# Designing a minibinder for ribosomal protein eS6

The target is small ribosomal subunit protein eS6 from Halosegnis.

Target sequence: MADFQIVVGDPSDGMTYQLEIDGQDANRFIGRSLGDEVDGEAIGLSGATLELTGGSDTAGRPMRSDVRGPNTESILVTGGTGYNPERDGERRRVTVRGAEVSDETRQINVKVTGDDTDVAAVLGDEESDDE

Starting minibinder: RRRVRAVPPVDLSSPELLERLYREAAAAERGDRAAERRLREFLRRHPAASNPLGNYIIDHYGEEAGVDVERQFAVLARLQ

Here is the predicted structure of the unmutated complex.
């Protein structure tokens, strides 16, 4: 059963919202990839559209838009600030998560698209966390 | 119960910020509890930071001798 943290960015005011979804709402994200859109109804934003902008898997690996499919892939690292490889001439490989959402996904970053959504009115109606 | 936290934006493309967060993650990976608490608090306030931080670690420290990127990801996973 899928269970995701959804991190929602509202481009109109720069605010960020975090919530958890499961069940049918979470299932709407399965099979979608970074750059795809999901109906905002999945998080209670009827009339809005969500664009997938990023995410990570349960092991903390970032999702990469340049890696197709839901599986991990070992990619070659090309440069960096602390360029000091363990062996001369050797490039290192890093395991990353592909762009497609699956049951192994933990966090999905989305941004709200569309011109008629009042995200704060819907999501902010629960008040800030006041534990 | 959904927990929603509305916070003002922070520049998650800032290399200075991402480097600071990486240093906290590296310290946390080595057992620094204060660094872990600071990073946990930051990620709680700015949950959108996890993805750019993970990519920053890959792009800037993926070839660095002595850096275990997988253990850095494990820190982020634990704190998300």

Every structure and outcome here is a computed prediction, and no affinity has been measured.

## 1. What does E63L do in a loop of the binder?

Predicted affinity stays about level, so the starting design remains the current lead. Glutamate only grazes the target, whereas leucine rests against target V77, T78, Y83 and E90 through R92. The added nonpolar contact brings no evident benefit.

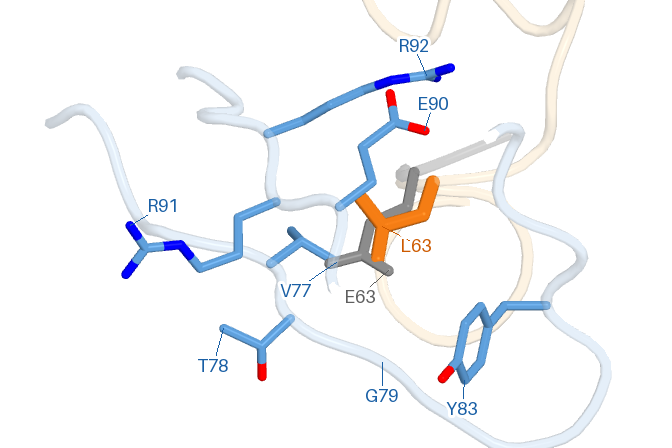
E63L near target V77, Y83 and R92, with the old side chain gray, the new one orange and target residues blue. These views use one predicted model apiece and draw its polar contacts as dashes; the text follows the consensus of the predictions, so the two can differ.

## 2. How does the binder respond to R1E + A48G?

The pair is predicted to weaken binding and is dropped. At the binder's N-terminus, R1 forms a salt bridge with target E126, while glutamate puts a negative charge near target D130. In helix 3, G48 gains a backbone hydrogen bond to target N109, but binder E64 and V67 lose theirs to target R92. Charge repulsion and glycine's tendency to loosen helices are both plausible causes.

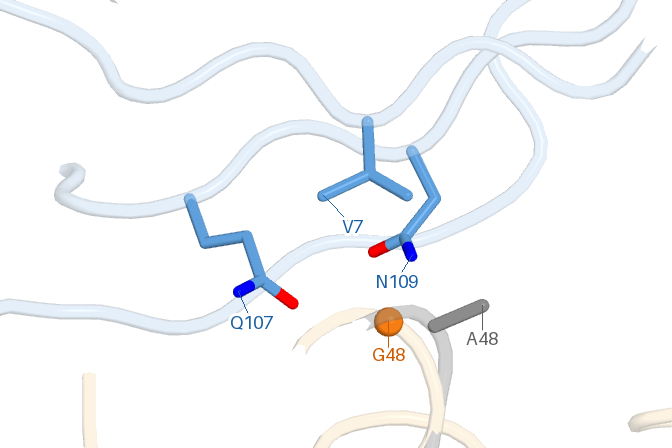
A48G beside target V7, Q107 and N109.

## 3. What happens with E70A in helix 4?

Predicted binding is essentially unchanged, and the current lead stands. Alanine gives up the salt bridge to target R61 and makes no lasting contact, suggesting that this charge pair contributes little.

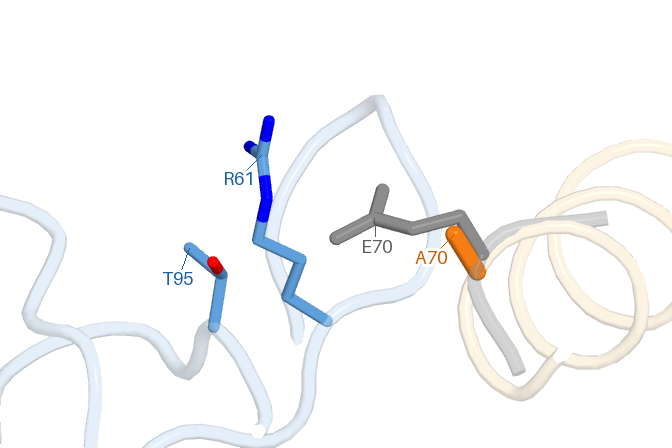
E70A near target R61 and T95.

## 4. How does N51D in helix 3 fare?

This substitution is expected to reduce affinity and is discarded. Both residues lie against target G54, but only asparagine hydrogen-bonds to the backbone of target G55. Aspartate has a similar shape but no side-chain donor, which may explain the cost. Binder hydrogen bonds to target R92 and S56 also disappear.

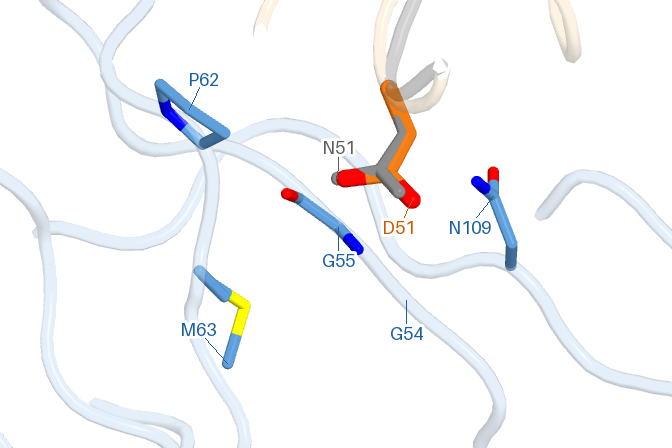
N51D beside target G54, G55 and M63.

## 5. What follows from E63G in the loop after helix 3?

Predicted affinity rises, making this the current lead. Glutamate's glancing contacts give way to a backbone-to-backbone hydrogen bond with target E90. Binder P15, Y61 and E64 also settle against target Y83, G82 and T81, respectively. Since leucine made no difference here, glycine's small size or flexibility probably matters more than removing the charge.

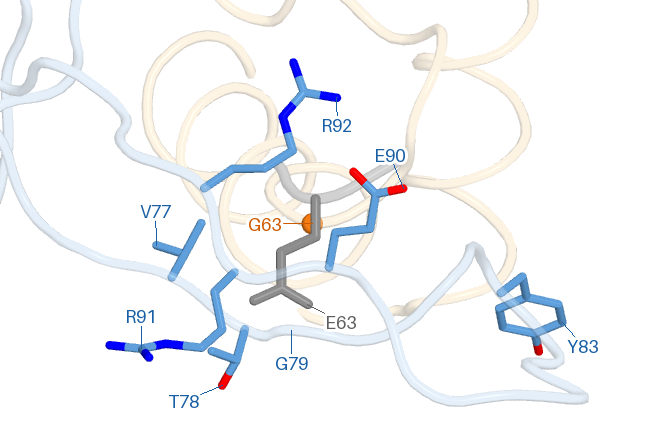
E63G near target V77, Y83, E90 and R92.

## 6. What does V7F do in the binder's strand?

Predicted affinity hardly moves, and valine stays. Valine only brushes target M15 and T16, while phenylalanine lies against T16 and pairs with its backbone. Binder R5 also pairs with the backbone of target Q18, and binder R2 gains a salt bridge to target D25. These contacts do not explain the flat result.

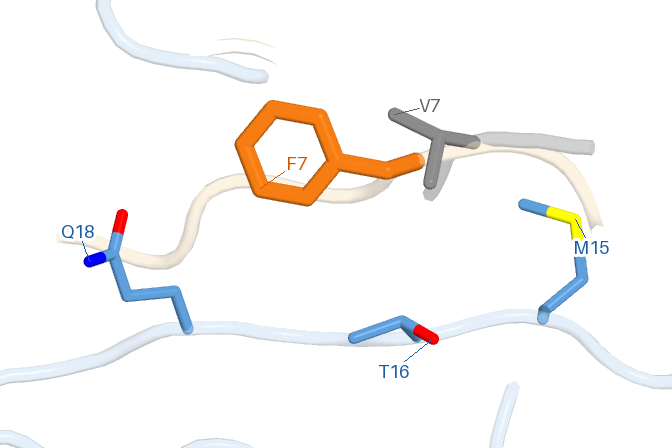
V7F beside target M15, T16 and Q18.

## 7. How does E16D in helix 1 compare?

Binding is predicted to be much the same, so the current lead is kept. The shorter acid hydrogen-bonds to target Y83, which glutamate simply leans against. Binder N55 meanwhile loses contact with target P62, possibly offsetting any gain.

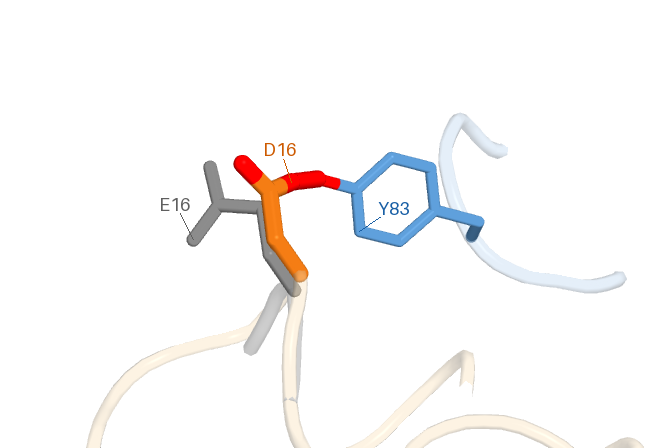
E16D next to target Y83.

## 8. What is the effect of V4D in the N-terminal loop?

No real change in affinity is expected, and the substitution is set aside. Valine sits against target Y17 and Q18 and pairs with the Q18 backbone, whereas aspartate only skims target M15 and T16. Binder I58 gains contact with target V96. This end of the binder seems able to shift at little cost.

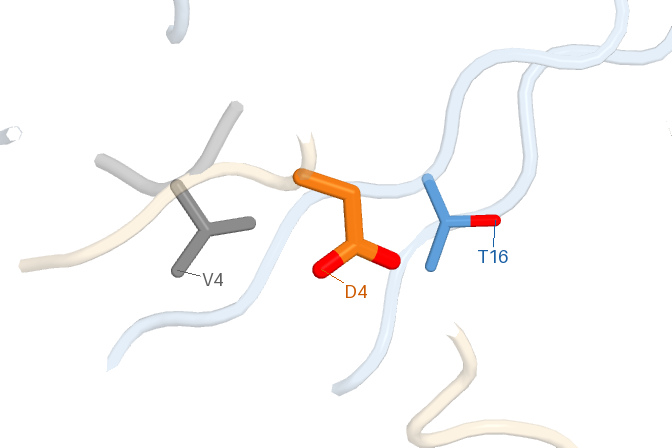
V4D near target T16, with the old binder laid onto the new pose.

## 9. What happens with G62F, just past helix 3?

Predicted affinity falls sharply, and glycine is retained. Phenylalanine presses against target V77 and R92 through V94, a patch glycine scarcely reaches. However, binder G63 loses its backbone bond to target E90, and binder P15 and E19 leave target Y83. The ring probably crowds the loop or prevents a turn that needs glycine.

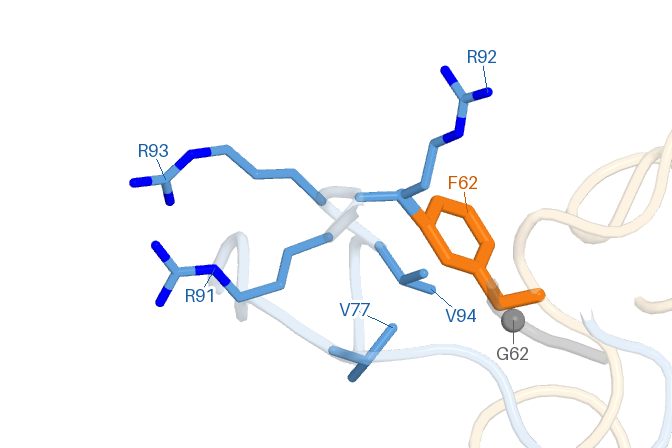
G62F beside target V77 and R91 through V94.

## 10. How does V7P + P47E fare?

Together they are expected to reduce affinity, and neither is kept. In the strand, proline meets target M15 and T16 as lightly as valine does, and it lacks the backbone NH used in strand pairing. In helix 3, glutamate gains a hydrogen bond to target Q5 and stays against Q18, but loses proline's contact with target V7 and T16. Either substitution could be responsible.

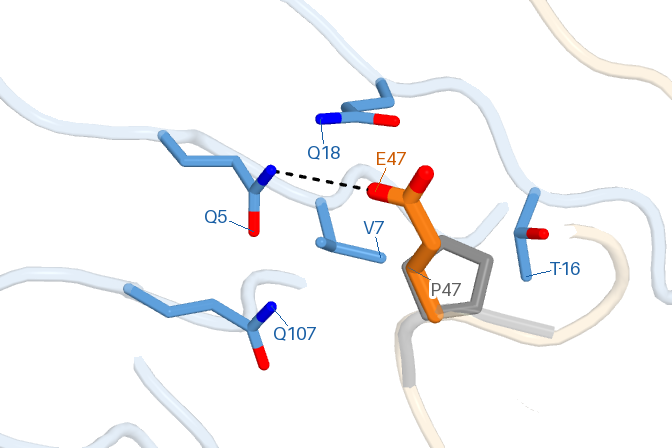
P47E near target Q5, V7, T16 and Q18.

## 11. What does A65N do in the loop before helix 4?

Predicted binding holds steady, as does the current lead. Alanine lies at the fringe of target E90 and R92. Asparagine reaches E90 more fully, apparently without adding a useful interaction.

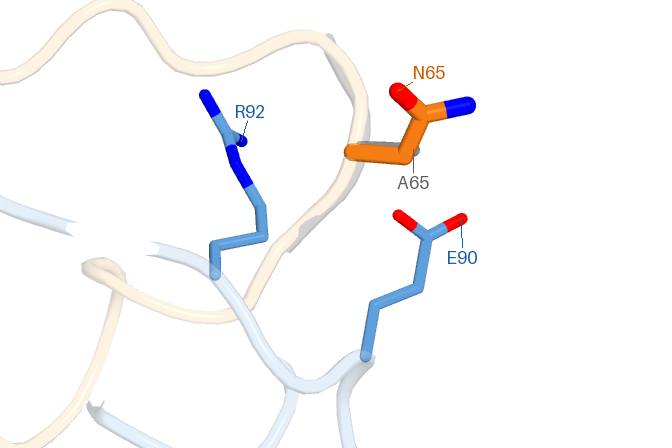
A65N near target E90 and R92.

## 12. What comes of H60Y + V67T?

The pair leaves predicted affinity about where it was and is not adopted. In helix 3, tyrosine keeps histidine's backbone bond to target G82 and adds contact with G82 and Y83, while binder E19 loses touch with Y83. In the following loop, threonine keeps valine's backbone bond to target R92. Both bonds use the binder's main chain, which may explain the tolerance.

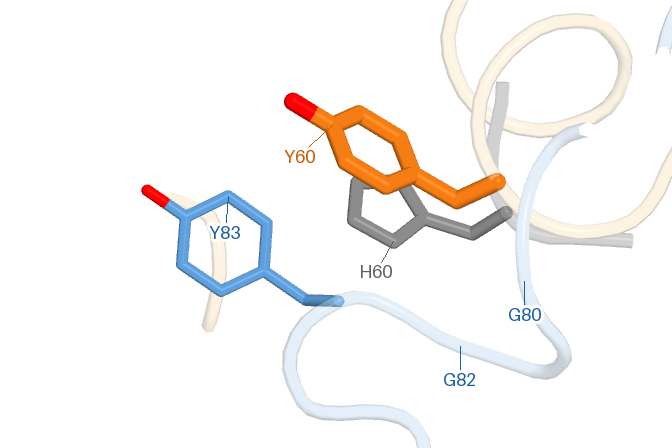
H60Y beside target G80, G82 and Y83.

## 13. How does P9M, just after the strand, compare?

This substitution is predicted to strengthen binding and becomes the current lead. Proline contacts only target G14. Methionine spreads across target G9, D10 and G14 through T16, and forms a backbone-to-backbone hydrogen bond with G14. Binder V7 now pairs with target T16 too, although some contacts with target G82 and Y83 fade. A flexible nonpolar side chain and a newly available backbone NH probably help the strand lie along the target.

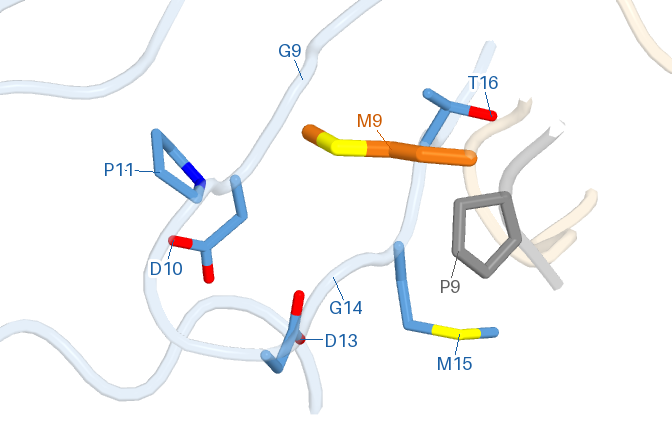
P9M beside target G9, D10, G14, M15 and T16.

## 14. What is the effect of V7A + S13T?

The pair is expected to enhance affinity, and both enter the current lead. In the strand, alanine preserves valine's backbone bonds to target T16. Loop position 13 makes no lasting target contact as serine or threonine. Elsewhere, binder R5 gains a salt bridge to target E127, and binder H60 and Y61 return to target G82. The benefit may be indirect and cannot be assigned to either substitution.

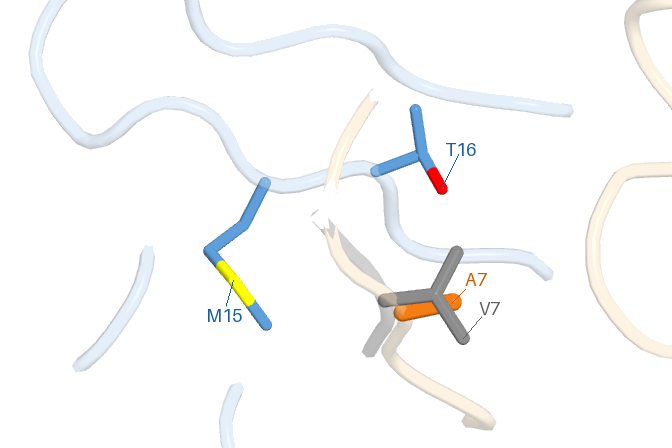
V7A next to target M15 and T16.

## 15. What happens with A7V + F73E?

Predicted affinity falls, so both are rejected. Restoring valine preserves the backbone bonds to target T16. In helix 4, glutamate still meets target G60 through P62 but loses phenylalanine's contact with V94. Binder Q80 trades its bonds to target S56 and D57 for one to Q107, and the salt bridge from binder R5 breaks. Placing a charge on a partly nonpolar patch is a likely cost, though valine may contribute.

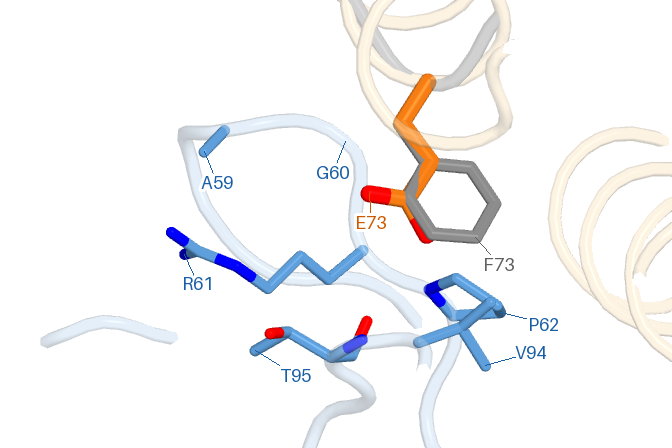
F73E near target G60, R61, P62 and V94.

## 16. How does the binder respond to D59E + E70D?

Binding is predicted to stay comparable, and the current lead stands. Lengthening the acid in helix 3 exchanges a salt bridge with target R64 for faint contact with target G79 and G80. In helix 4, either acid only grazes target T95. Binder R5 also loses its salt bridge, so neither charge pair appears essential.

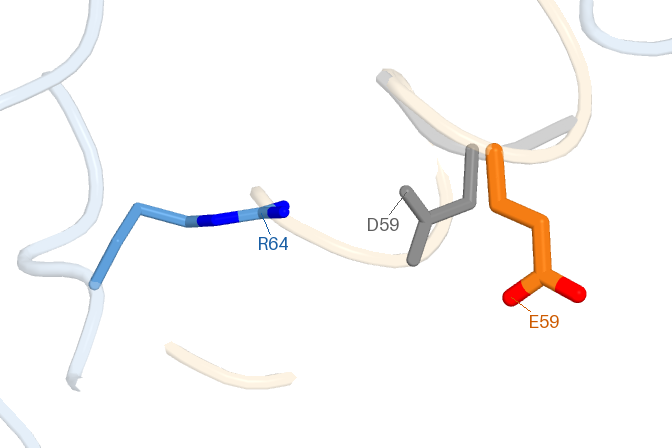
D59E near target R64.

## 17. What does P15A do in helix 1?

Predicted affinity shows little change, and proline stays. Its ring rests against target Y83, while alanine makes no persistent contact, suggesting that this interaction is dispensable.

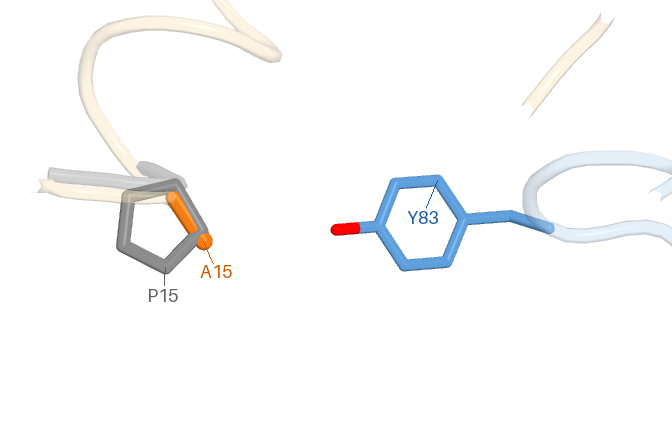
P15A near target Y83.

## 18. How does R3M near the N-terminus fare?

Affinity is expected to be similar, so arginine is kept. It loosely approaches target Q18, L19, E127 and S128, while methionine settles against S128. That contact with the target's probably mobile tail seems to add little.

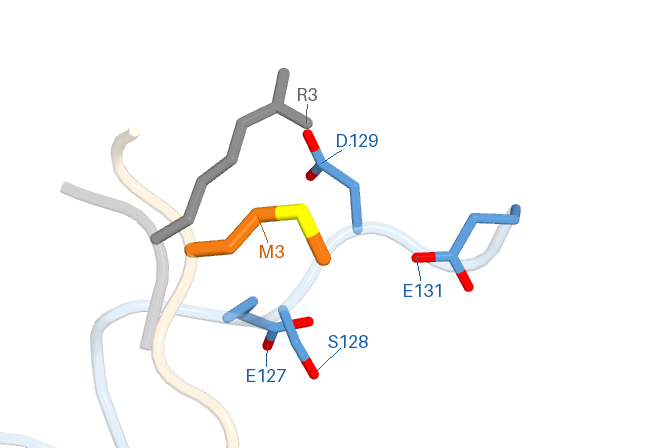
R3M near target E127, S128 and D129.

## 19. What follows from E16Q in helix 1?

Predicted binding is about the same, and the substitution is not adopted. Glutamate hydrogen-bonds to target Y83 in the current lead, whereas glutamine has no stable partner. Binder R5 loses its salt bridge, and binder E70 gains a hydrogen bond to the backbone of target T95. As with aspartate, position 16 appears tolerant.

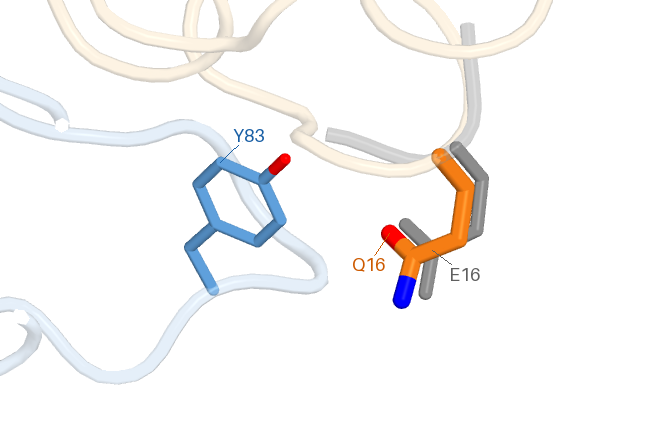
E16Q next to target Y83.

## What this target wants from a binder

The best design comes from round 14 and carries V7A + P9M + S13T + E63G. Its interface is modelled with confidence, and its predicted affinity is far above that of the start.

Final minibinder: RRRVRAAPMVDLTSPELLERLYREAAAAERGDRAAERRLREFLRRHPAASNPLGNYIIDHYGGEAGVDVERQFAVLARLQ

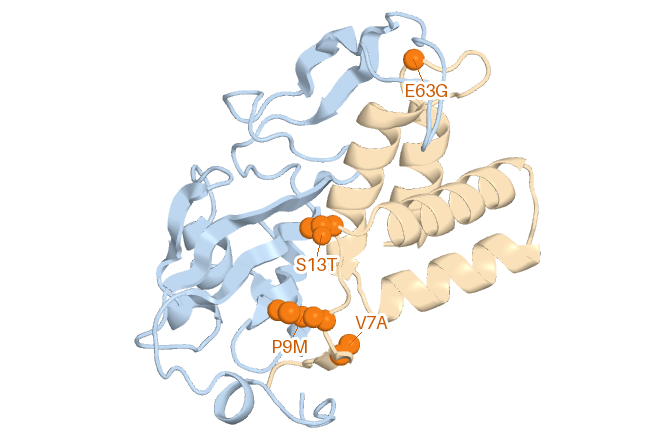
The final complex, with the target pale blue, the binder pale orange and side chains that differ from the start as orange spheres.

The predictions favor backbone pairing from binder R5, A7 and M9 to target Q18, T16 and G14, with methionine's long nonpolar side chain covering the neighboring surface. Alanine at binder position 7 is supported only together with T13.

They also favor glycine at binder positions 62 and 63, where the loop meets target E90, and an amide at 51 to bond with the backbone of target G55. Nonpolar binder residues cover the patches nearby: P47 meets target V7, I58 and F73 meet target P62 and V94, and V69 meets V94. None of these four was tested alone.

Bulk at binder position 62 and aspartate at 51 are the clearest things to avoid. R1E + A48G, V7P + P47E and A7V + F73E are disfavored as pairs. The salt bridges from binder positions 59 and 70, and the contacts of 15 and 16 with target Y83, can be given up with little predicted cost.